Point mutations in a minibinder against a PNKP phosphatase domain

The target is the polynucleotide kinase (PNKP) phosphatase domain-containing protein of Gammaproteobacteria bacterium TMED182, modelled with this sequence: MVDRKNIVFDVDGTIADVEHRRHFVSEGSDWKSFREHTKFDTPVEWVCDIAKRFIAQGESVAFFSARNESEREVTEKQIAEWIGDNHSGLFLRPDGDFRPDEEFKSDLADKFEELGGKIDLVFDDRNKVVDMWRQRGTTVVQVADGDF

The starting design is an 83-residue helical minibinder: SAEERRKARKAFEKRLRSLNEEEIAELAEEYASKLAKFRGERGATRLAKRVRKLSKDSDPYIVLSLAFFFYNRAVQDEEERAQ

In silico complex, binder last:
Amino acid sequence: MVDRKNIVFDVDGTIADVEHRRHFVSEGSDWKSFREHTKFDTPVEWVCDIAKRFIAQGESVAFFSARNESEREVTEKQIAEWIGDNHSGLFLRPDGDFRPDEEFKSDLADKFEELGGKIDLVFDDRNKVVDMWRQRGTTVVQVADGDF
Amino acid sequence: SAEERRKARKAFEKRLRSLNEEEIAELAEEYASKLAKFRGERGATRLAKRVRKLSKDSDPYIVLSLAFFFYNRAVQDEEERAQ
């Protein structure tokens, strides 16, 4: 039996530095501008390097993101540029899914586990999401201050 | 191989971006069928049945992403077993 780990990374605030656009939604509700500026994100280099190392070791690296499906193309290009093409997939929030991030990701984790997958390790930054992973008993690395 | 899996993922991404929601659901069924055929019949068939069951109650893009993940995992595991 192959002993391959499933490693999950968040995108915003984890592999992607989004500080330049955070104000659109922290000081208001301008989600259109927030999403329009996604293309200007820069990589969080040390996190991207960790993901590359897991991939090089043969682990399955996937991305669970609260970005919308409409942002798939820009997100795929960022992952390819920053991390490469050998990851195991990008999971995005369906358009029209307005649940809190932790509810969306917990539901996604339920479906992943229902299919027999074990999530061995998670990298994320938001406090509520990190709390959700810990409540599920999943090991999570909080990569940055996520009080928002 | 890593190269073959990379090409499969790129092809998957290209198709996903070009399809409407109904076509996405059809692609998820296609990957579920690939899962059923891929490995020792019982294990792959069981996983494919679970993917099809999820299709009834879940967003097509989520189901497709799950189906592709597990298909890719099965390919990778089979490659290592064959060595």

The site includes a hydrophobic patch formed by the target's strand residues Ala62 and Phe91 and helix residues Leu108, Phe112 and Leu115. Around it lie the target's Arg4, Asn6, Lys111 and Glu114 and an acidic stretch containing Glu69, Glu73, Glu76 and Asp85. Binder helix 4 crosses the patch, helix 3 lies by the target's Lys111 and Leu115, and helix 1 faces the acidic stretch.

All structures and binding outcomes here come from computation, not measurement. Each mutant is built on and compared with the reference, the best design so far, which is initially the starting design.

1. L66F gives a large predicted loss. Binder Leu66, in helix 4, sits among the target's Phe91, Lys111, Phe112 and Leu115. Phenylalanine keeps these neighbours and also reaches Leu108, but binder Glu13, Leu16 and Tyr61 lose touch with the target's Glu76, Arg72 and Glu69, respectively. The bulkier ring may shift the binder at the expense of distant contacts.

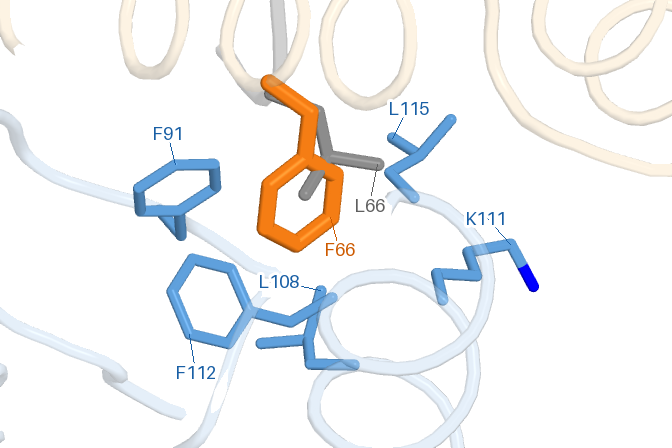
L66F beside the target's Phe91, Leu108, Phe112 and Leu115, with the old side chain gray, the new one orange and target residues blue. Only one of the repeated predictions is pictured each time, with dashes for its possible hydrogen bonds; the text follows the consensus of the predictions, so the two can differ.

2. F69L also produces a large predicted loss. Binder Phe69, a turn further along helix 4, spans the target's Asn6, Ser60, Ala62, Ser88, Phe91 and Phe112. Leucine reaches only Ser88, and helix 1 gives up several contacts. A new salt bridge from binder Arg50 to the target's Glu114 does not compensate. Hydrophobicity alone seems insufficient without the ring's reach.

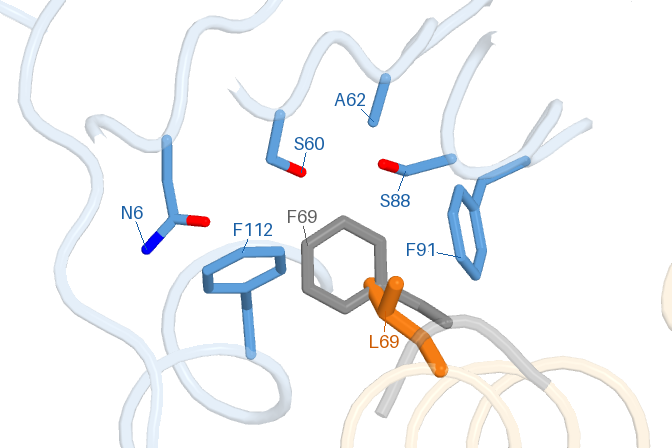
F69L with the target's Asn6, Ser60, Ala62, Ser88, Phe91 and Phe112.

3. With L66R, the predicted loss is large. The binder can no longer be placed reliably, so its new contacts are unknown. The likely cause is a charge forced into leucine's place between the target's Phe91, Phe112 and Leu115, near the positive Lys111.

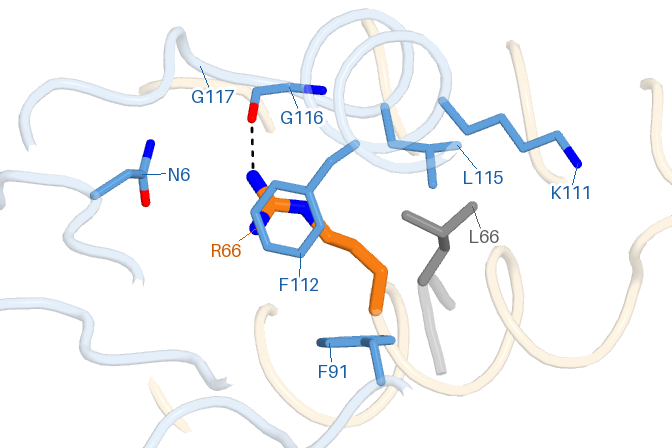
L66R with the target's Phe91, Lys111, Phe112 and Leu115.

4. E13D/L66F results in a predicted loss. In binder helix 1, Asp13 stays against the like-charged Glu76 of the target, as glutamate did. Phe66 again reaches the target's Leu108, while binder Phe69 loses the target's Phe91. The loss is smaller than with L66F alone, so the shorter acid may soften it, though its own contacts do not show how.

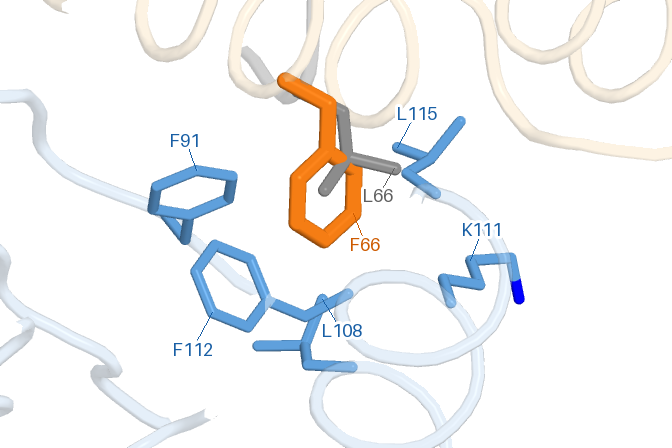
L66F in the double mutant, with the target's Phe91, Leu108, Phe112 and Leu115.

5. A2S/R73E brings a large predicted loss, with no dependable binding position. Binder Ala2, at the start of helix 1, only grazes the target's Asn86. Binder Arg73, in helix 4, hydrogen-bonds to the target's Asn6 and Arg4 backbone. Glutamate's side chain cannot donate such bonds, which makes R73E the likelier cause, although neither mutation is tested alone.

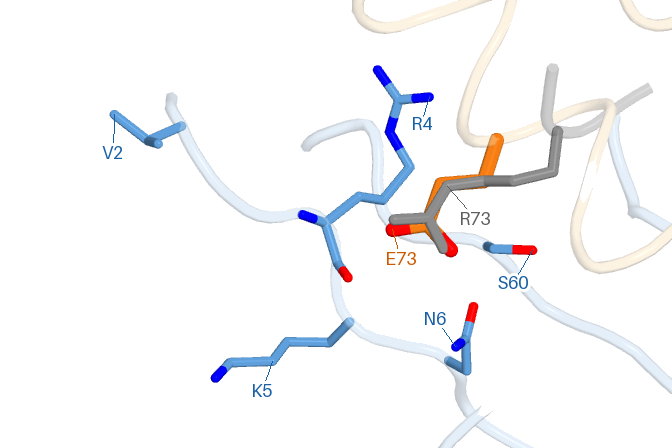
R73E with the target's Arg4, Asn6 and Ser60.

6. R6N leads to a predicted loss. Both side chains touch the target's Asp85 from binder helix 1, but asparagine removes a positive charge beside that acid. The helix also rearranges its contacts: binder Arg9 and Arg17 gain salt bridges to the target's Glu76 and Glu69, while binder Glu13 and Leu16 disengage. Weaker charge complementarity is a plausible explanation.

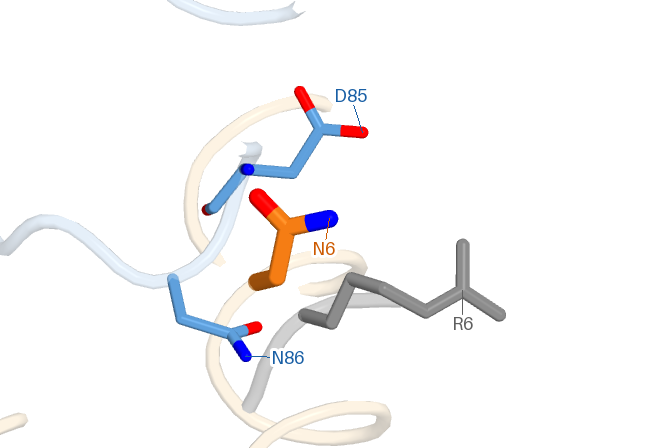
R6N with the target's Asp85 and Asn86.

7. R50N yields a predicted gain and becomes the reference. In binder helix 3, Asn50 retains arginine's hydrogen bond to the backbone of the target's Glu114 and now also rests against that residue. Binder Lys53 gains a salt bridge to the same glutamate, Arg39 a hydrogen bond to the target's Leu115 backbone, and Ser58 one to the target's Lys111. A compact, neutral donor may let this edge settle closer.

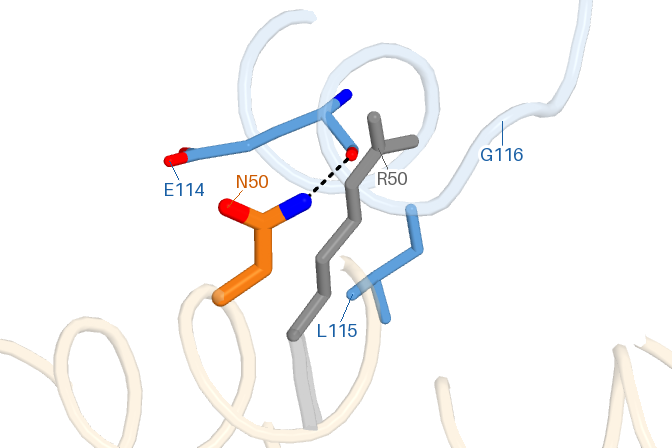
R50N with the target's Glu114, Leu115 and Gly116.

8. For L54V/F69Y, a large loss is predicted and the binder's placement becomes uncertain. Binder Leu54, in helix 3, covers the target's Lys111 and Leu115, which the shorter valine may not reach. Tyrosine at binder position 69 adds a hydroxyl that may not fit near the target's Ala62 and Phe112. Either mutation could be responsible.

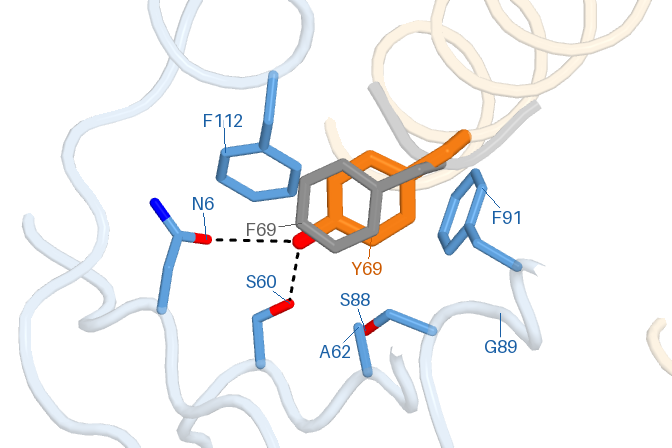
F69Y with the target's Asn6, Ala62, Ser88, Phe91 and Phe112.

9. R9N/F70M causes a large predicted loss, leaving no trustworthy model of the complex. In the reference, binder Arg9 reaches from helix 1 to hydrogen-bond with the backbone of the target's His87 and Ser88. Binder Phe70, in helix 4, lies against the target's Phe112, Leu115 and Gly117. Asparagine is shorter and methionine lacks the flat ring, but their effects cannot be separated.

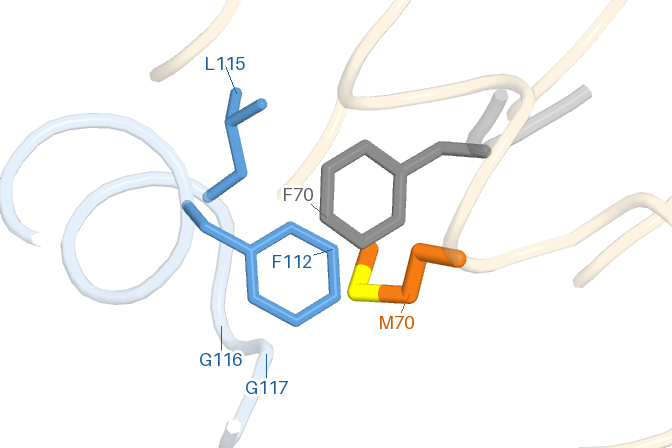
F70M with the target's Phe112, Leu115, Gly116 and Gly117.

10. A predicted gain follows S65N, which joins R50N in the reference. Like serine, Asn65 in binder helix 4 touches the target's Phe91. The binder's Arg6 backbone gains a hydrogen bond to the target's Asn86, and binder Phe69 exchanges the target's Phe91 for Ser60. Binder Arg9 loses its bond to the target's His87 backbone. The larger amide may fill space better, but these mixed changes do not clearly explain the gain.

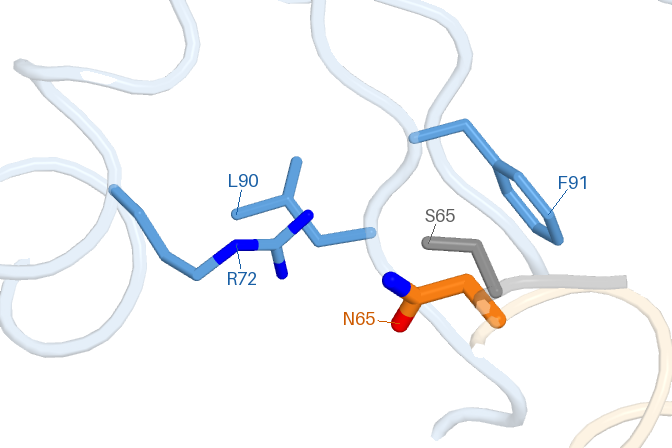
S65N with the target's Arg72, Leu90 and Phe91.

11. V51N/F69R shows a large predicted loss, and the binder has no well-defined position. Binder Val51, in helix 3, makes only marginal contact with the target's Leu115, whereas binder Phe69 is extensively engaged. Placing arginine's charge against the target's Ala62 and Phe112 is the more probable cause, though V51N may contribute.

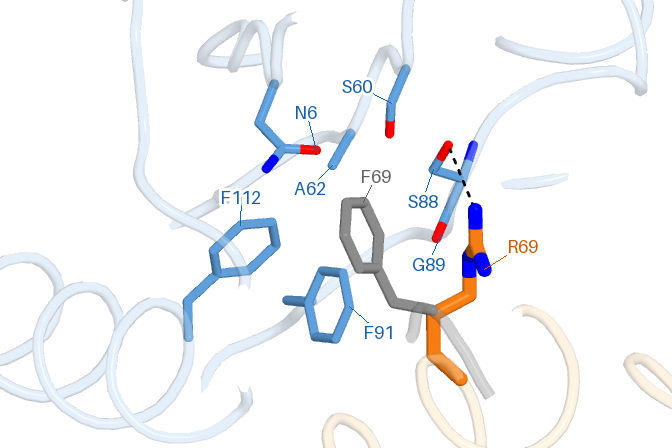
F69R with the target's Asn6, Ser60, Ala62, Ser88 and Phe112.

12. K37R/Y61R gives a predicted gain, and both mutations enter the reference. Binder position 37, in helix 2, has no stable target contact with either side chain. Arg61, in binder helix 4, touches the target's Glu69 as tyrosine did, while binder Gln76 loses hydrogen bonds to the target's Arg4 and Gly58. A positive charge beside Glu69 may help, but no salt bridge appears and neither mutation is isolated.

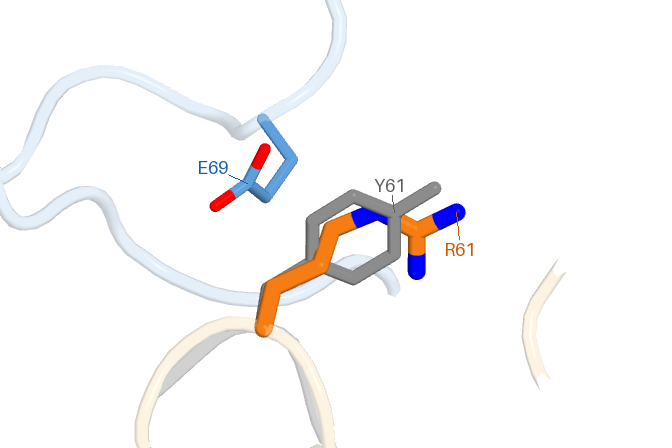
Y61R with the target's Glu69.

13. N50E incurs a predicted loss. Binder Glu50 loses asparagine's hydrogen bond to the target's Glu114 backbone and only brushes Glu114 and Leu115. The hydrogen bonds that binder Arg39 and Ser58 gained with R50N also disappear. Unlike arginine and asparagine, glutamate offers no side-chain donor, and it probably repels the target's Glu114.

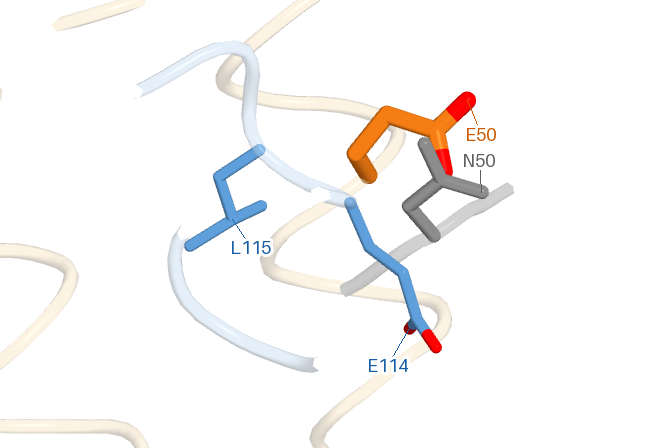
N50E with the target's Glu114 and Leu115.

14. The outcome of F69I is a predicted loss. Binder Ile69 keeps the target's Ser88 and picks up Phe91, but gives up Asn6, Ser60, Ala62 and Phe112. As with leucine, a smaller aliphatic group appears unable to cover the surface that phenylalanine spans.

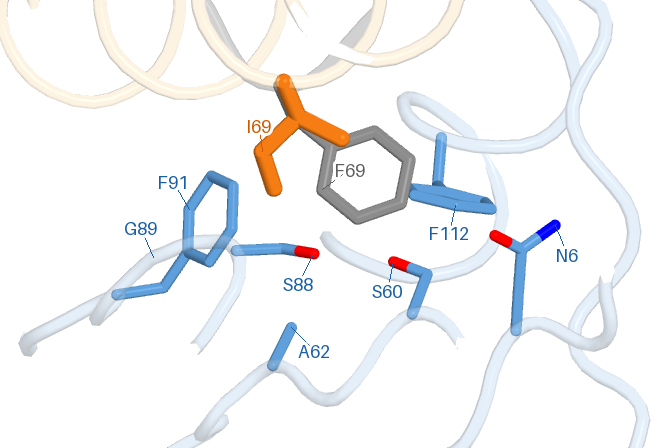
F69I with the target's Asn6, Ser60, Ala62, Ser88, Phe91 and Phe112.

15. F70Q/R73M produces a large predicted loss. Binder Gln70 still touches the target's Phe112 and Leu115 and hydrogen-bonds to their backbones, but loses Gly117. Binder Met73 touches only the target's Ser60, abandoning arginine's bonds to Arg4 and Asn6. The new bonds apparently cannot offset the lost ring and arginine, whose separate costs remain unknown.

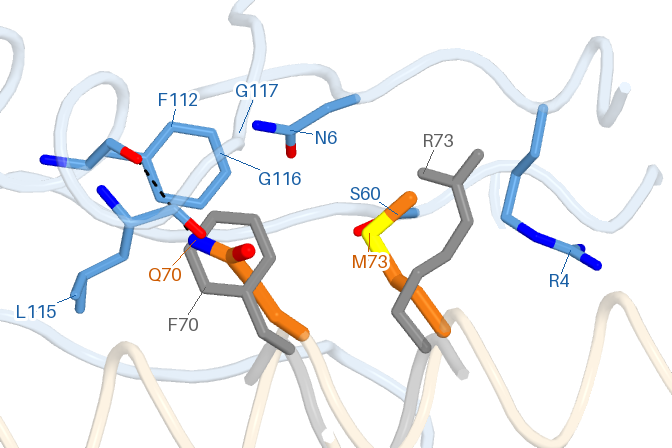
F70Q/R73M with the target's Arg4, Asn6, Ser60, Phe112, Leu115 and Gly117.

16. E80S leaves predicted binding essentially unchanged, and the reference stays. Near the end of binder helix 4, Glu80 touches the target's Val2 and forms a salt bridge with Arg4, whereas serine makes only a hydrogen bond to Arg4. Binder Phe69 also loses the target's Ser60. The salt bridge may be dispensable because binder Asp77 pairs with the same arginine.

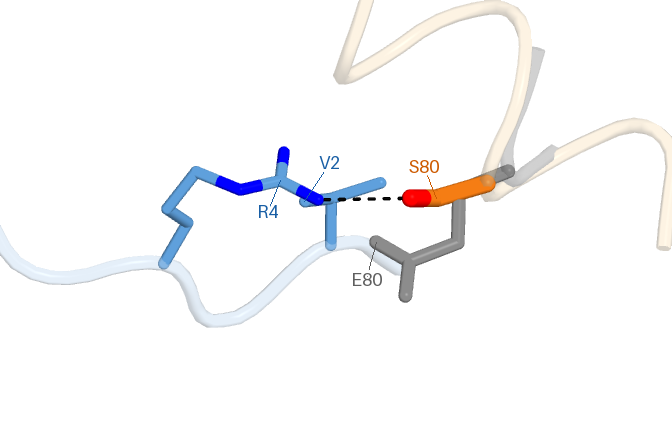
E80S with the target's Val2 and Arg4.

The best design is mutant 12, which carries K37R/R50N/Y61R/S65N. It shows a large predicted gain over the starting design, and its interface is modelled with confidence.

Its sequence is: SAEERRKARKAFEKRLRSLNEEEIAELAEEYASKLARFRGERGATRLAKNVRKLSKDSDPRIVLNLAFFFYNRAVQDEEERAQ

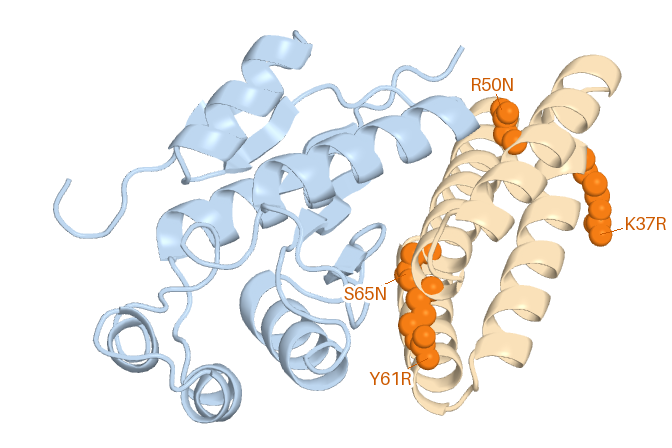
The final complex, with the target pale blue, the binder pale orange and side chains that differ from the start shown as orange spheres.

The predictions favor a binder that meets the target's hydrophobic patch with closely fitted side chains from helix 4. Binder position 66 does best with leucine against the target's Phe91, Phe112 and Leu115, and position 69 with phenylalanine spanning the target's Asn6, Ala62 and Phe112. Binder Leu54, Phe70, Arg9 and Arg73 also appear worth keeping, the arginines as hydrogen-bond donors, though all are changed only in double mutants.

Around this core, the predictions favor asparagine at binder position 50, bonded to the target's Glu114 backbone, asparagine at 65 beside the target's Phe91, and arginine at 6 beside the target's Asp85. Arginine at binder position 61, facing the target's Glu69, is supported only together with K37R, and position 80 tolerates serine. The predictions disfavor added bulk or positive charge at binder position 66, smaller aliphatic residues at 69, and an acid at 50.